An isoleucine on a short helix sits amid the polar side chains and loops that make up this site on the DUF952 domain-containing protein from Ophiocordyceps australis. The binder facing it is a helical miniprotein of 63 residues. Every structure described here, and every gain, loss or tie, is computed rather than measured.

Target sequence: MAQINNVKFAFKIVSDPPPEPLPEIYPKSELDQSDGFVHLSTAIQVPLTADRFFAAHQTLWVLKLDFEKMADLVKWENDFPHLYSDFGAQHIVAVHKVERAHDHSWDETMHSAPWLE

Starting binder: QESVEELKRKLRKILRHFPRGQRRAYEGRPAFRGDDEASRRELERLLRRASSQYRDAPEILRQ

Predicted structure:
Amino acid sequence: MAQINNVKFAFKIVSDPPPEPLPEIYPKSELDQSDGFVHLSTAIQVPLTADRFFAAHQTLWVLKLDFEKMADLVKWENDFPHLYSDFGAQHIVAVHKVERAHDHSWDETMHSAPWLE
Amino acid sequence: QESVEELKRKLRKILRHFPRGQRRAYEGRPAFRGDDEASRRELERLLRRASSQYRDAPEILRQ
């Protein structure tokens, strides 16, 4: 499948507070390290990914990444962007802390978030 | 104020440049089955989201 090369942003969901200051090389999760790539999401995928993989968490951080700085190192596998490289402070354009109520899904909490626009 | 049908049309123009799974994720939202004001507002948000995700969206919409 041909990939869209003009995508502007991708998103990384993390369950631990980002290091301050943001590091030049962001620490990979155990899953990312095991798989050999960084799992990213597109804007429409963020709430879906959060509900699928972070249902046990009530606080997440969503890192908005400048996709244009990494696009040549991204493979689109199963319709998800997978980054085969490190990323870090130079790629991170925003960090969004998100908290949900116990009885709300991540989709209910964030689908209308303006930072996903 | 754009109608539900105009918003869906614009979204579909952008989305055909997206991978199939991405297009399905947008089109699976409840707003694509609705015709009320809540649906219209969600479609506006989805259009902005798709447009910010894809650099060529302004040019595609001008066509």
């Amino acid at each position: 499948m041909a990939q869209i090369n003009n995508v502007k942003f991708a998103f990384k969901i993390v369950s631990d507070p980002p290091p301050e200051p943001l590091p030049e090389i962001y620490p990979k999760s155990e899953l990312d390290q095991s798989d050999g790539f960084v799992h990213l999401s597109t804007a429409i995928q963020v709430p879906l990914t959060a509900d699928r993989f972070f249902a046990a968490h009530q606080t997440l951080w969503v890192l908005k990444l400048d996709f244009e700085k990494m696009a040549d190192l991204v493979k689109w596998e199963n319709d998800f962007p997978h980054l085969y490289s490190d990323f870090g402070a130079q790629h991170i354009v925003a960090v969004h802390k998100v908290e949900r109520a116990h009885d709300h899904s991540w989709d209910e909490t964030m689908h209308s978030a303006p930072w996903l626009e | 104020q754009e109608s539900v049908e105009e918003l869906k049309r614009k979204l579909r123009k952008i989305l055909r440049h997206f991978p199939r799974g991405q297009r399905r994720a947008y089109e699976g939202r409840p707003a694509f089955r609705g015709d009320d004001e809540a649906s219209r507002r969600e479609l506006e948000r989805l259009l902005r989201r798709a447009s910010s995700q894809y650099r060529d969206a302004p040019e595609i919409l001008r066509q």

That isoleucine is the target's Ile44, and the binder's Ala25, Tyr26 and Arg49 gather around it. The binder's third helix also runs past the target's C-terminal Glu117, and the loop that follows lies along the target's N-terminal stretch. Each round mutates the incumbent, the best design so far, and is judged against it.

Round 1 tries Q22S. The binder's Gln22, in helix 2, rests against and hydrogen-bonds to the target's Thr42 and Gln45, and also bonds to the backbone of Asp79. The mutant is expected to be a much weaker binder. It cannot be placed reliably on the target; serine is polar too, but probably too short to span these partners.

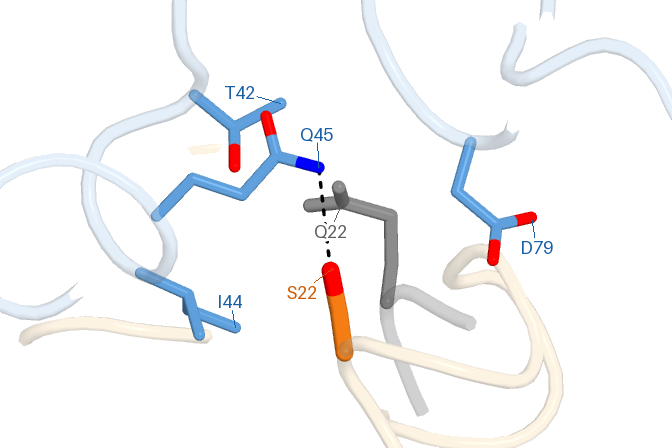
Q22S is shown with the old side chain in gray, the new one in orange, and the target's Thr42, Ile44, Gln45 and Asp79 in blue. The close-ups each come from a single predicted structure, whose polar contacts are dashed; the text follows the consensus of the predictions, so the two can differ.

Round 2 combines Q53I+R55K. Gln53, in helix 3, touches the target's Val7, pairs backbone to backbone with Lys8, and hydrogen-bonds to the main chain of Phe9 and Ala43. Arg55, in the next loop, pairs with the backbone of Asn6, leans on Asn6 and Lys8, and forms a salt bridge with Glu68. A much weaker binder is predicted, with no dependable bound structure. Isoleucine lacks glutamine's amide and lysine has less reach than arginine, so either could be responsible.

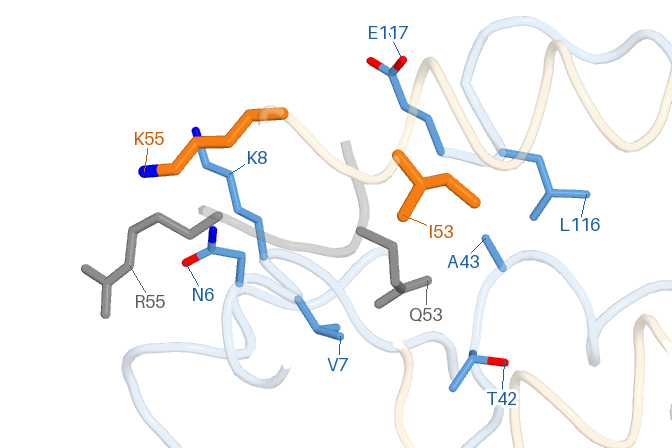
Q53I+R55K is shown near the target's Asn6, Val7, Lys8, Thr42 and Ala43.

In round 3, R29Y replaces a loop arginine that forms a salt bridge with the target's Asp107. This design is expected to bind far more weakly, and its position on the target becomes uncertain. Tyrosine cannot supply a positive charge, which suggests that the ion pair helps anchor the loop.

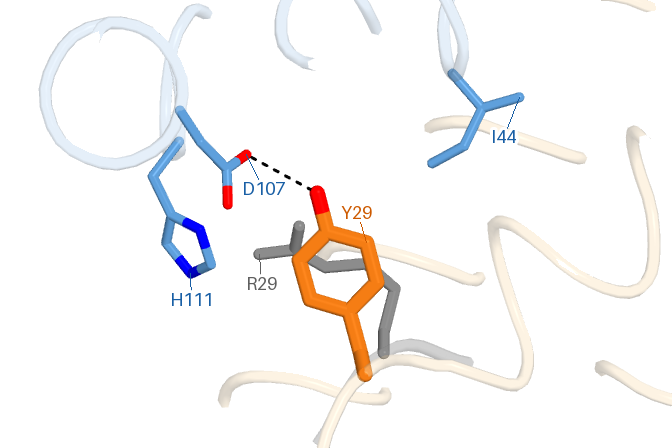
R29Y is shown with the target's Ile44, Asp107 and His111.

Round 4 makes S51A in helix 3, where the serine only grazes the target's Lys8. The expectation is a weaker binder. Ala51 has no lasting contact with the target, while the hydrogen bonds from Gln22 to the target's Gln45 and from Gln53 to its Ala43 backbone disappear. Alanine generally favors helices, so the cost may come from a subtle shift in how the binder sits.

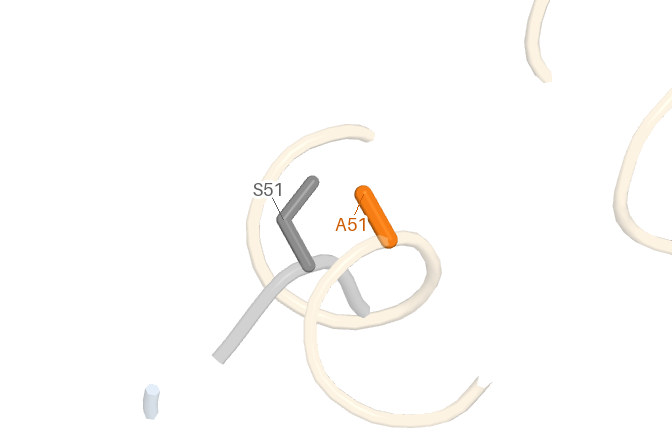
S51A is shown, with no target residue close enough to draw.

Round 5 pairs V4K+D56I. The binder's Val4, in helix 1, makes no steady contact, whereas Asp56, in helix 4, touches and hydrogen-bonds to the target's Asn6. The pair is expected to make a weaker binder, and no trustworthy pose emerges. Removing the aspartate's hydrogen bond is a plausible cause, though lysine might also disturb the binder's fold.

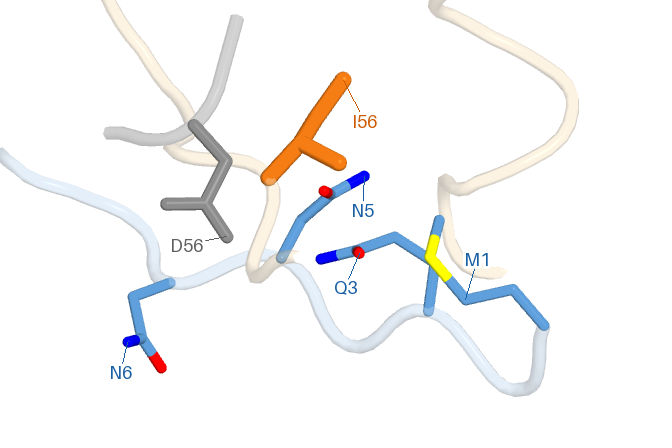
D56I is shown beside the target's Met1, Gln3, Asn5 and Asn6.

Round 6 returns to Ser51 and its faint brush with the target's Lys8, this time with S51L. The result is expected to be a much stronger binder and becomes the incumbent. Leu51 itself has no steady target contact. Instead, Gln22 gains packing and hydrogen bonds with the target's Asp79 while giving up its bond to Gln45; Gly21 loses its bond to Asp79, and Ser52 its packing on Glu117. Since alanine did not help, helix preference alone is an unlikely explanation. The larger hydrophobic side chain may brace the binder internally.

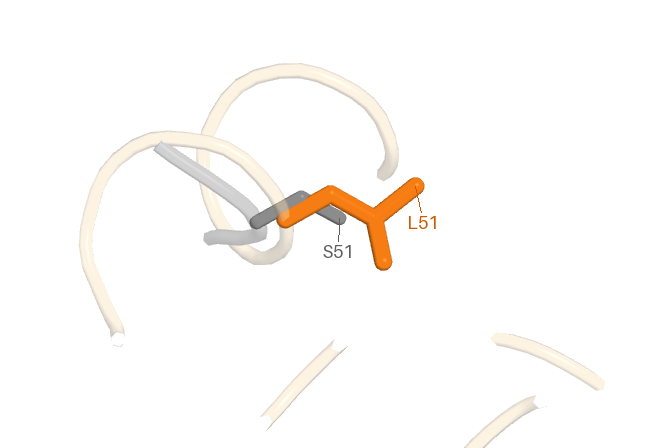
S51L is shown, with no target residue within drawing range.

Round 7 tests Q22A on the new incumbent, whose Gln22 packs against and hydrogen-bonds to the target's Thr42 and Asp79. Predicted binding is much weaker. Ala22 keeps only a touch on Thr42. The binder's Arg20 and Arg24 pick up salt bridges to Asp79 and its Pro19 meets Trp76, while Arg48 loses its packing on Glu117. As with serine, a short side chain seems unable to do glutamine's job, even with new ion pairs nearby.

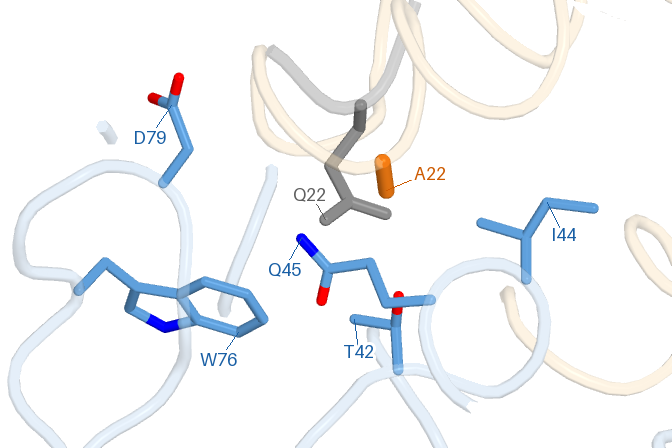
Q22A is shown among the target's Thr42, Ile44, Gln45, Trp76 and Asp79.

Round 8 introduces A31G+S39A, in a loop and in helix 3 respectively, where neither original residue has a steady target contact. This variant is expected to be a stronger binder, and both mutations are carried forward. The new residues make no steady contact either, so the interface does not explain the gain. Glycine may ease the loop's turn and alanine may steady the helix, but their contributions cannot be separated.

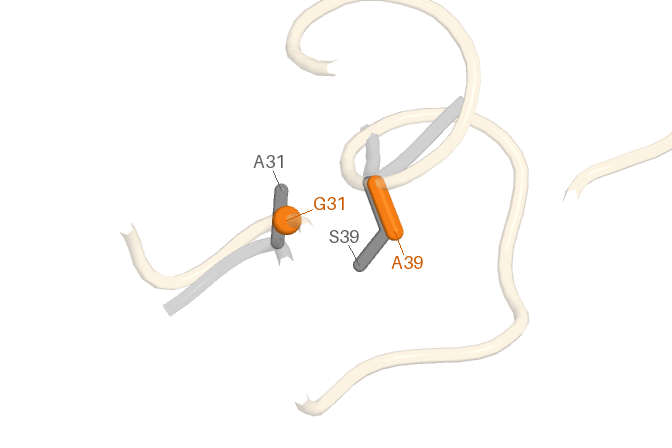
A31G+S39A is shown, with no target residue near enough to appear.

In round 9, F18L changes a loop phenylalanine that has no sustained contact with the target. A stronger binder is again expected, and it takes over as incumbent. Leu18 settles against the target's Ile4, as do the binder's Asp56 and Ile60. Gln53 gains packing on Thr42, and Asp56 stops packing on Asn6. The smaller, more flexible leucine probably lets a hydrophobic cluster close around Ile4.

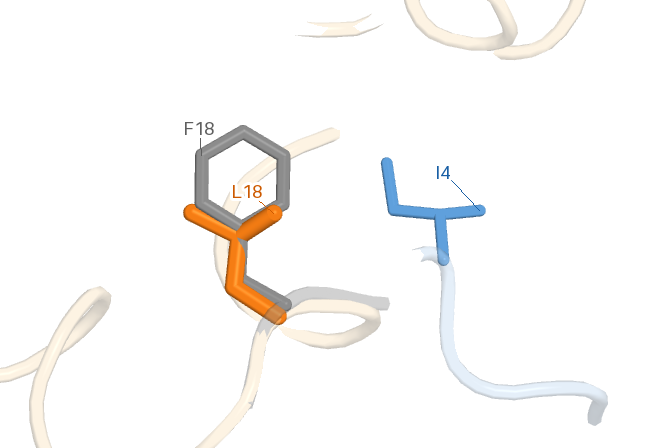
F18L is shown next to the target's Ile4.

Round 10 applies Q22S+R49H. Gln22 now engages the target's Thr42 and the Asp79 backbone. Arg49, in helix 3, lies across the target's Ala43, Ile44 and Leu116 and hydrogen-bonds to the backbones of His111 and Leu116. The double mutant is expected to be a far weaker binder and has no reliable pose. Histidine probably cannot match arginine's reach, but Q22S was already very damaging alone in the starting design, so the cost of R49H is unknown.

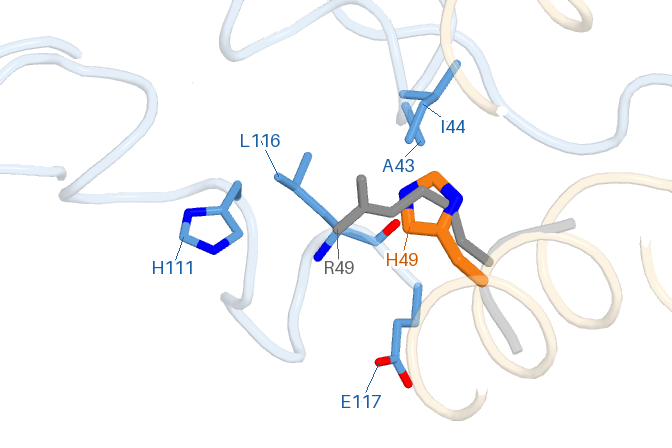
R49H is shown with the target's Ala43, Ile44, His111, Leu116 and Glu117.

Round 11 tries P58E in helix 4, at a proline with no steady target contact. Binding is expected to weaken. Glu58 makes no steady contact either, but the nearby Asp56 loses its packing on the target's Ile4. Proline's rigid ring may help set the start of this helix and orient its neighbors.

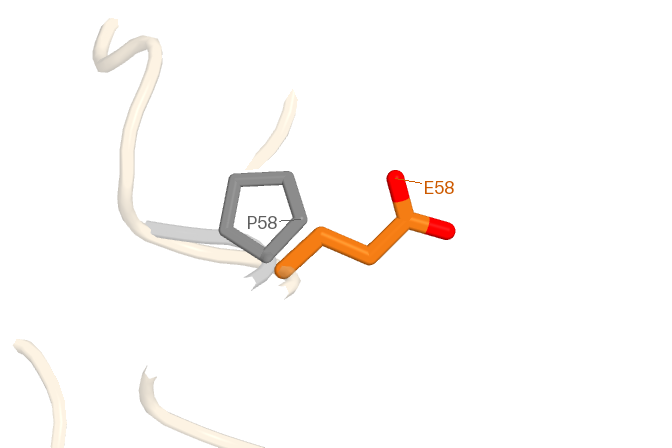
P58E is shown, with no target residue close enough to include.

Round 12 makes R45H in helix 3, where the arginine rests on the target's Ser112. The mutant is expected to bind about as well as the incumbent, which stays in place. His45 keeps the Ser112 contact and adds a hydrogen bond to Glu117, while Arg49 loses its bond to the Leu116 backbone. The gain and loss may cancel, and a full positive charge seems unnecessary here.

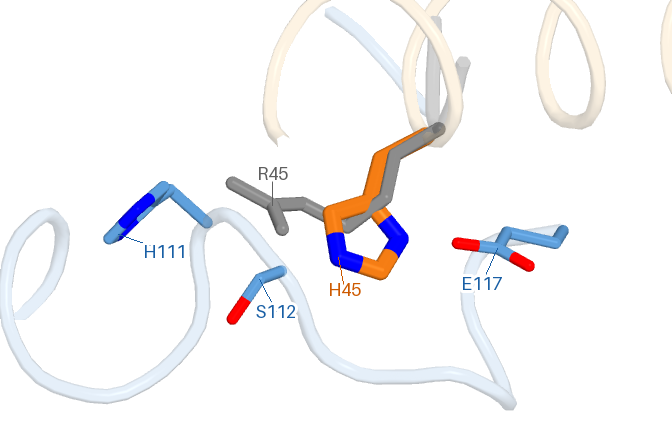
R45H is shown by the target's His111, Ser112 and Glu117.

Round 13 joins L18V+R45N, changing the binder residues that touch the target's Ile4 and Ser112, respectively. The prediction is a much weaker binder. Both replacements keep those contacts, yet Gln22 loses its hydrogen bonds to Thr42 and the Asp79 backbone, and Arg48 no longer packs on Glu117. New packing of Gln22 on the target's Trp76 and of Ser52 on Glu117 does not compensate. The shorter side chains may let the binder shift, though neither can be blamed individually.

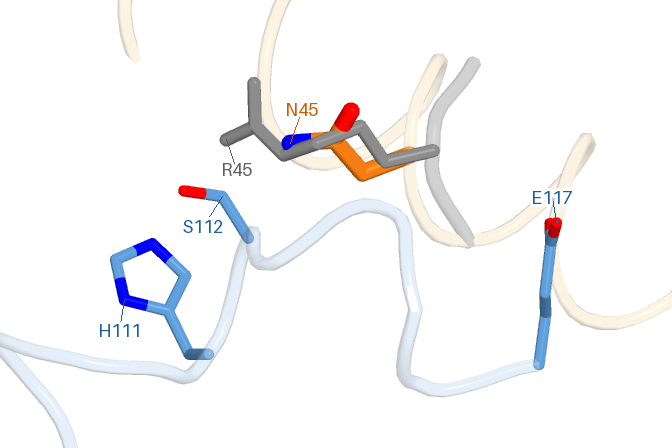
R45N is shown by the target's His111, Ser112 and Glu117.

Round 14 brings Y26F+L51Y. Tyr26, in helix 2, lies against the target's Ile44, and Leu51 at most skims Lys8. Together the mutations are expected to give a much weaker binder. Phe26 still meets Ile44, and Tyr51 has no steady contact. The binder's His17 and Leu18 both let go of the target's Ile4, which Pro19 touches instead. A missing hydroxyl at one position or extra bulk at the other could be displacing that segment.

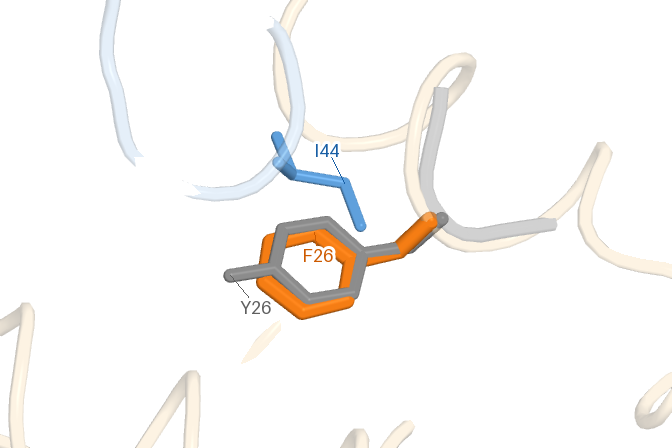
Y26F is shown against the target's Ile44.

Round 15 tests Q53F. In the incumbent, Gln53 packs against the target's Thr42 and hydrogen-bonds with the main chain of Lys8, Phe9 and Ala43. A far weaker binder is expected, and the complex cannot be modelled with confidence. A phenyl ring is bulky and offers no hydrogen bonds to those backbone groups. The earlier variant containing Q53I is consistent with the same need for a polar side chain.

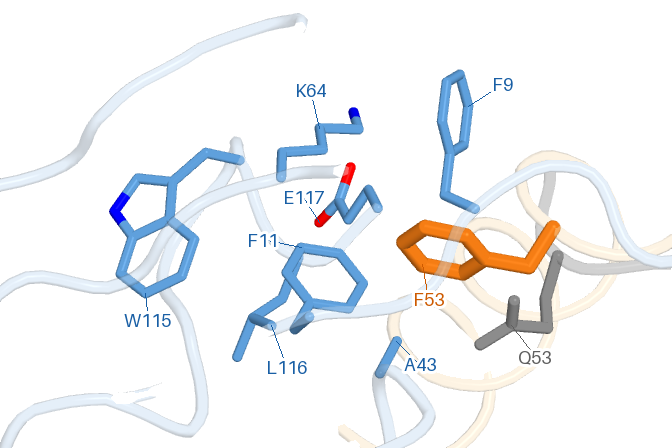
Q53F is shown among target residues including Phe9, Phe11, Ala43, Trp115 and Leu116.

Round 16 takes Y26F alone, removing just the hydroxyl from the ring that touches the target's Ile44. It is expected to be a much weaker binder. Phe26 retains that contact, but Arg48 loses its packing on the target's Glu117 and Gln53 its packing on Thr42. No hydrogen bond from Tyr26 to the target accounts for this, so the hydroxyl may support the binder's own shape. Y26F could thus explain the loss in round 14, leaving the effect of L51Y unresolved.

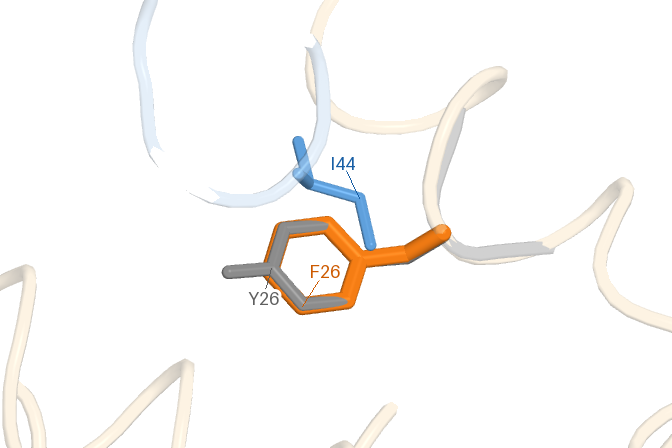
Y26F, as a single mutation, is shown beside the target's Ile44.

Round 17 combines H17F+R48T. His17, at the end of helix 1, packs against the target's Met1 and Ile4 and hydrogen-bonds with the backbones of Ala2 and Ile4. Arg48, in helix 3, touches Glu117 and forms a salt bridge with it. Expected binding falls sharply. Phe17 keeps everything except the Ala2 bond, and Thr48 touches Glu117 without the ion pair. Arg49 and Ser52 lose their bonds to the backbones of the target's Leu116 and Glu117, and Gln53 slips off Thr42, although Arg29 gains contact with His111. Lost polar interactions are the likely cause, but the two mutations cannot be told apart.

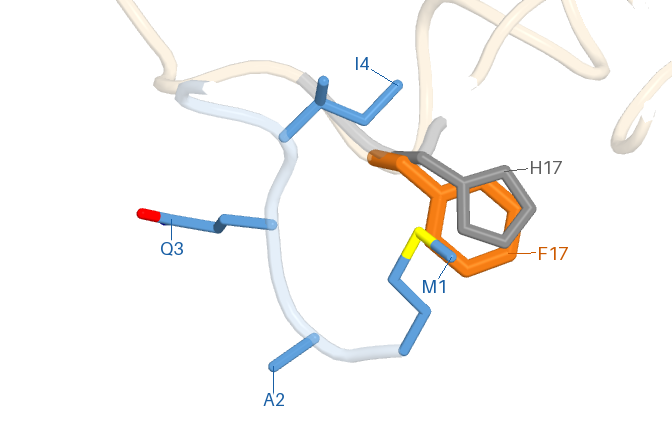
H17F is shown along the target's Met1, Ala2, Gln3 and Ile4.

The best design overall is the incumbent from round 9, carrying F18L+A31G+S39A+S51L. It is expected to be a much stronger binder than the starting design, and its interface is predicted with confidence.

Final binder: QESVEELKRKLRKILRHLPRGQRRAYEGRPGFRGDDEAARRELERLLRRALSQYRDAPEILRQ

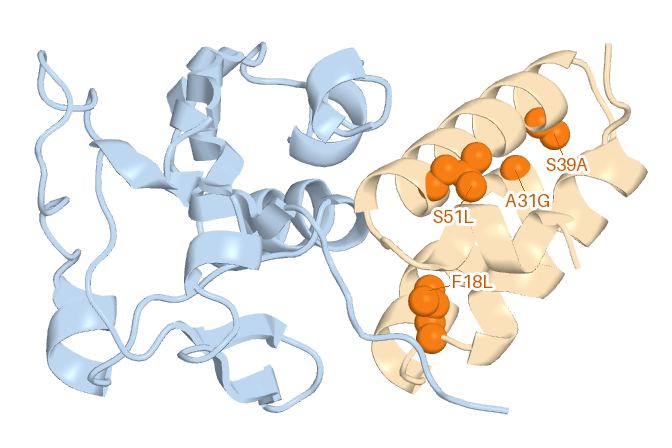
The whole final complex is shown with the target in pale blue, the binder in pale orange, and the side chains that differ from the start as orange spheres.

Against this target, the predictions favor long polar side chains around a few hydrophobic contacts. The clearest preferences on the binder are Gln22 reaching the target's Thr42 and Asp79, Gln53 bonding to the backbone of Phe9 and Ala43, Arg29 pairing with Asp107, and tyrosine at position 26 against Ile44. The target's Ile4 appears best served by Leu18, with His17 and Ile60 alongside. Arg48 at the target's Glu117, Arg49 across Ile44 and Leu116, Arg55 at Glu68 and Asp56 at Asn6 also carry the modelled interface, as does His17, though these were changed only in combination. Position 45 accepts arginine or histidine.

Away from direct contact, the predictions favor Leu51, Pro58 and the pair Gly31 and Ala39, probably for their effect on the binder's shape. They argue against shortening Gln22, putting a hydrophobic ring at position 53, replacing the charge at position 29 with tyrosine, or removing the hydroxyl of Tyr26.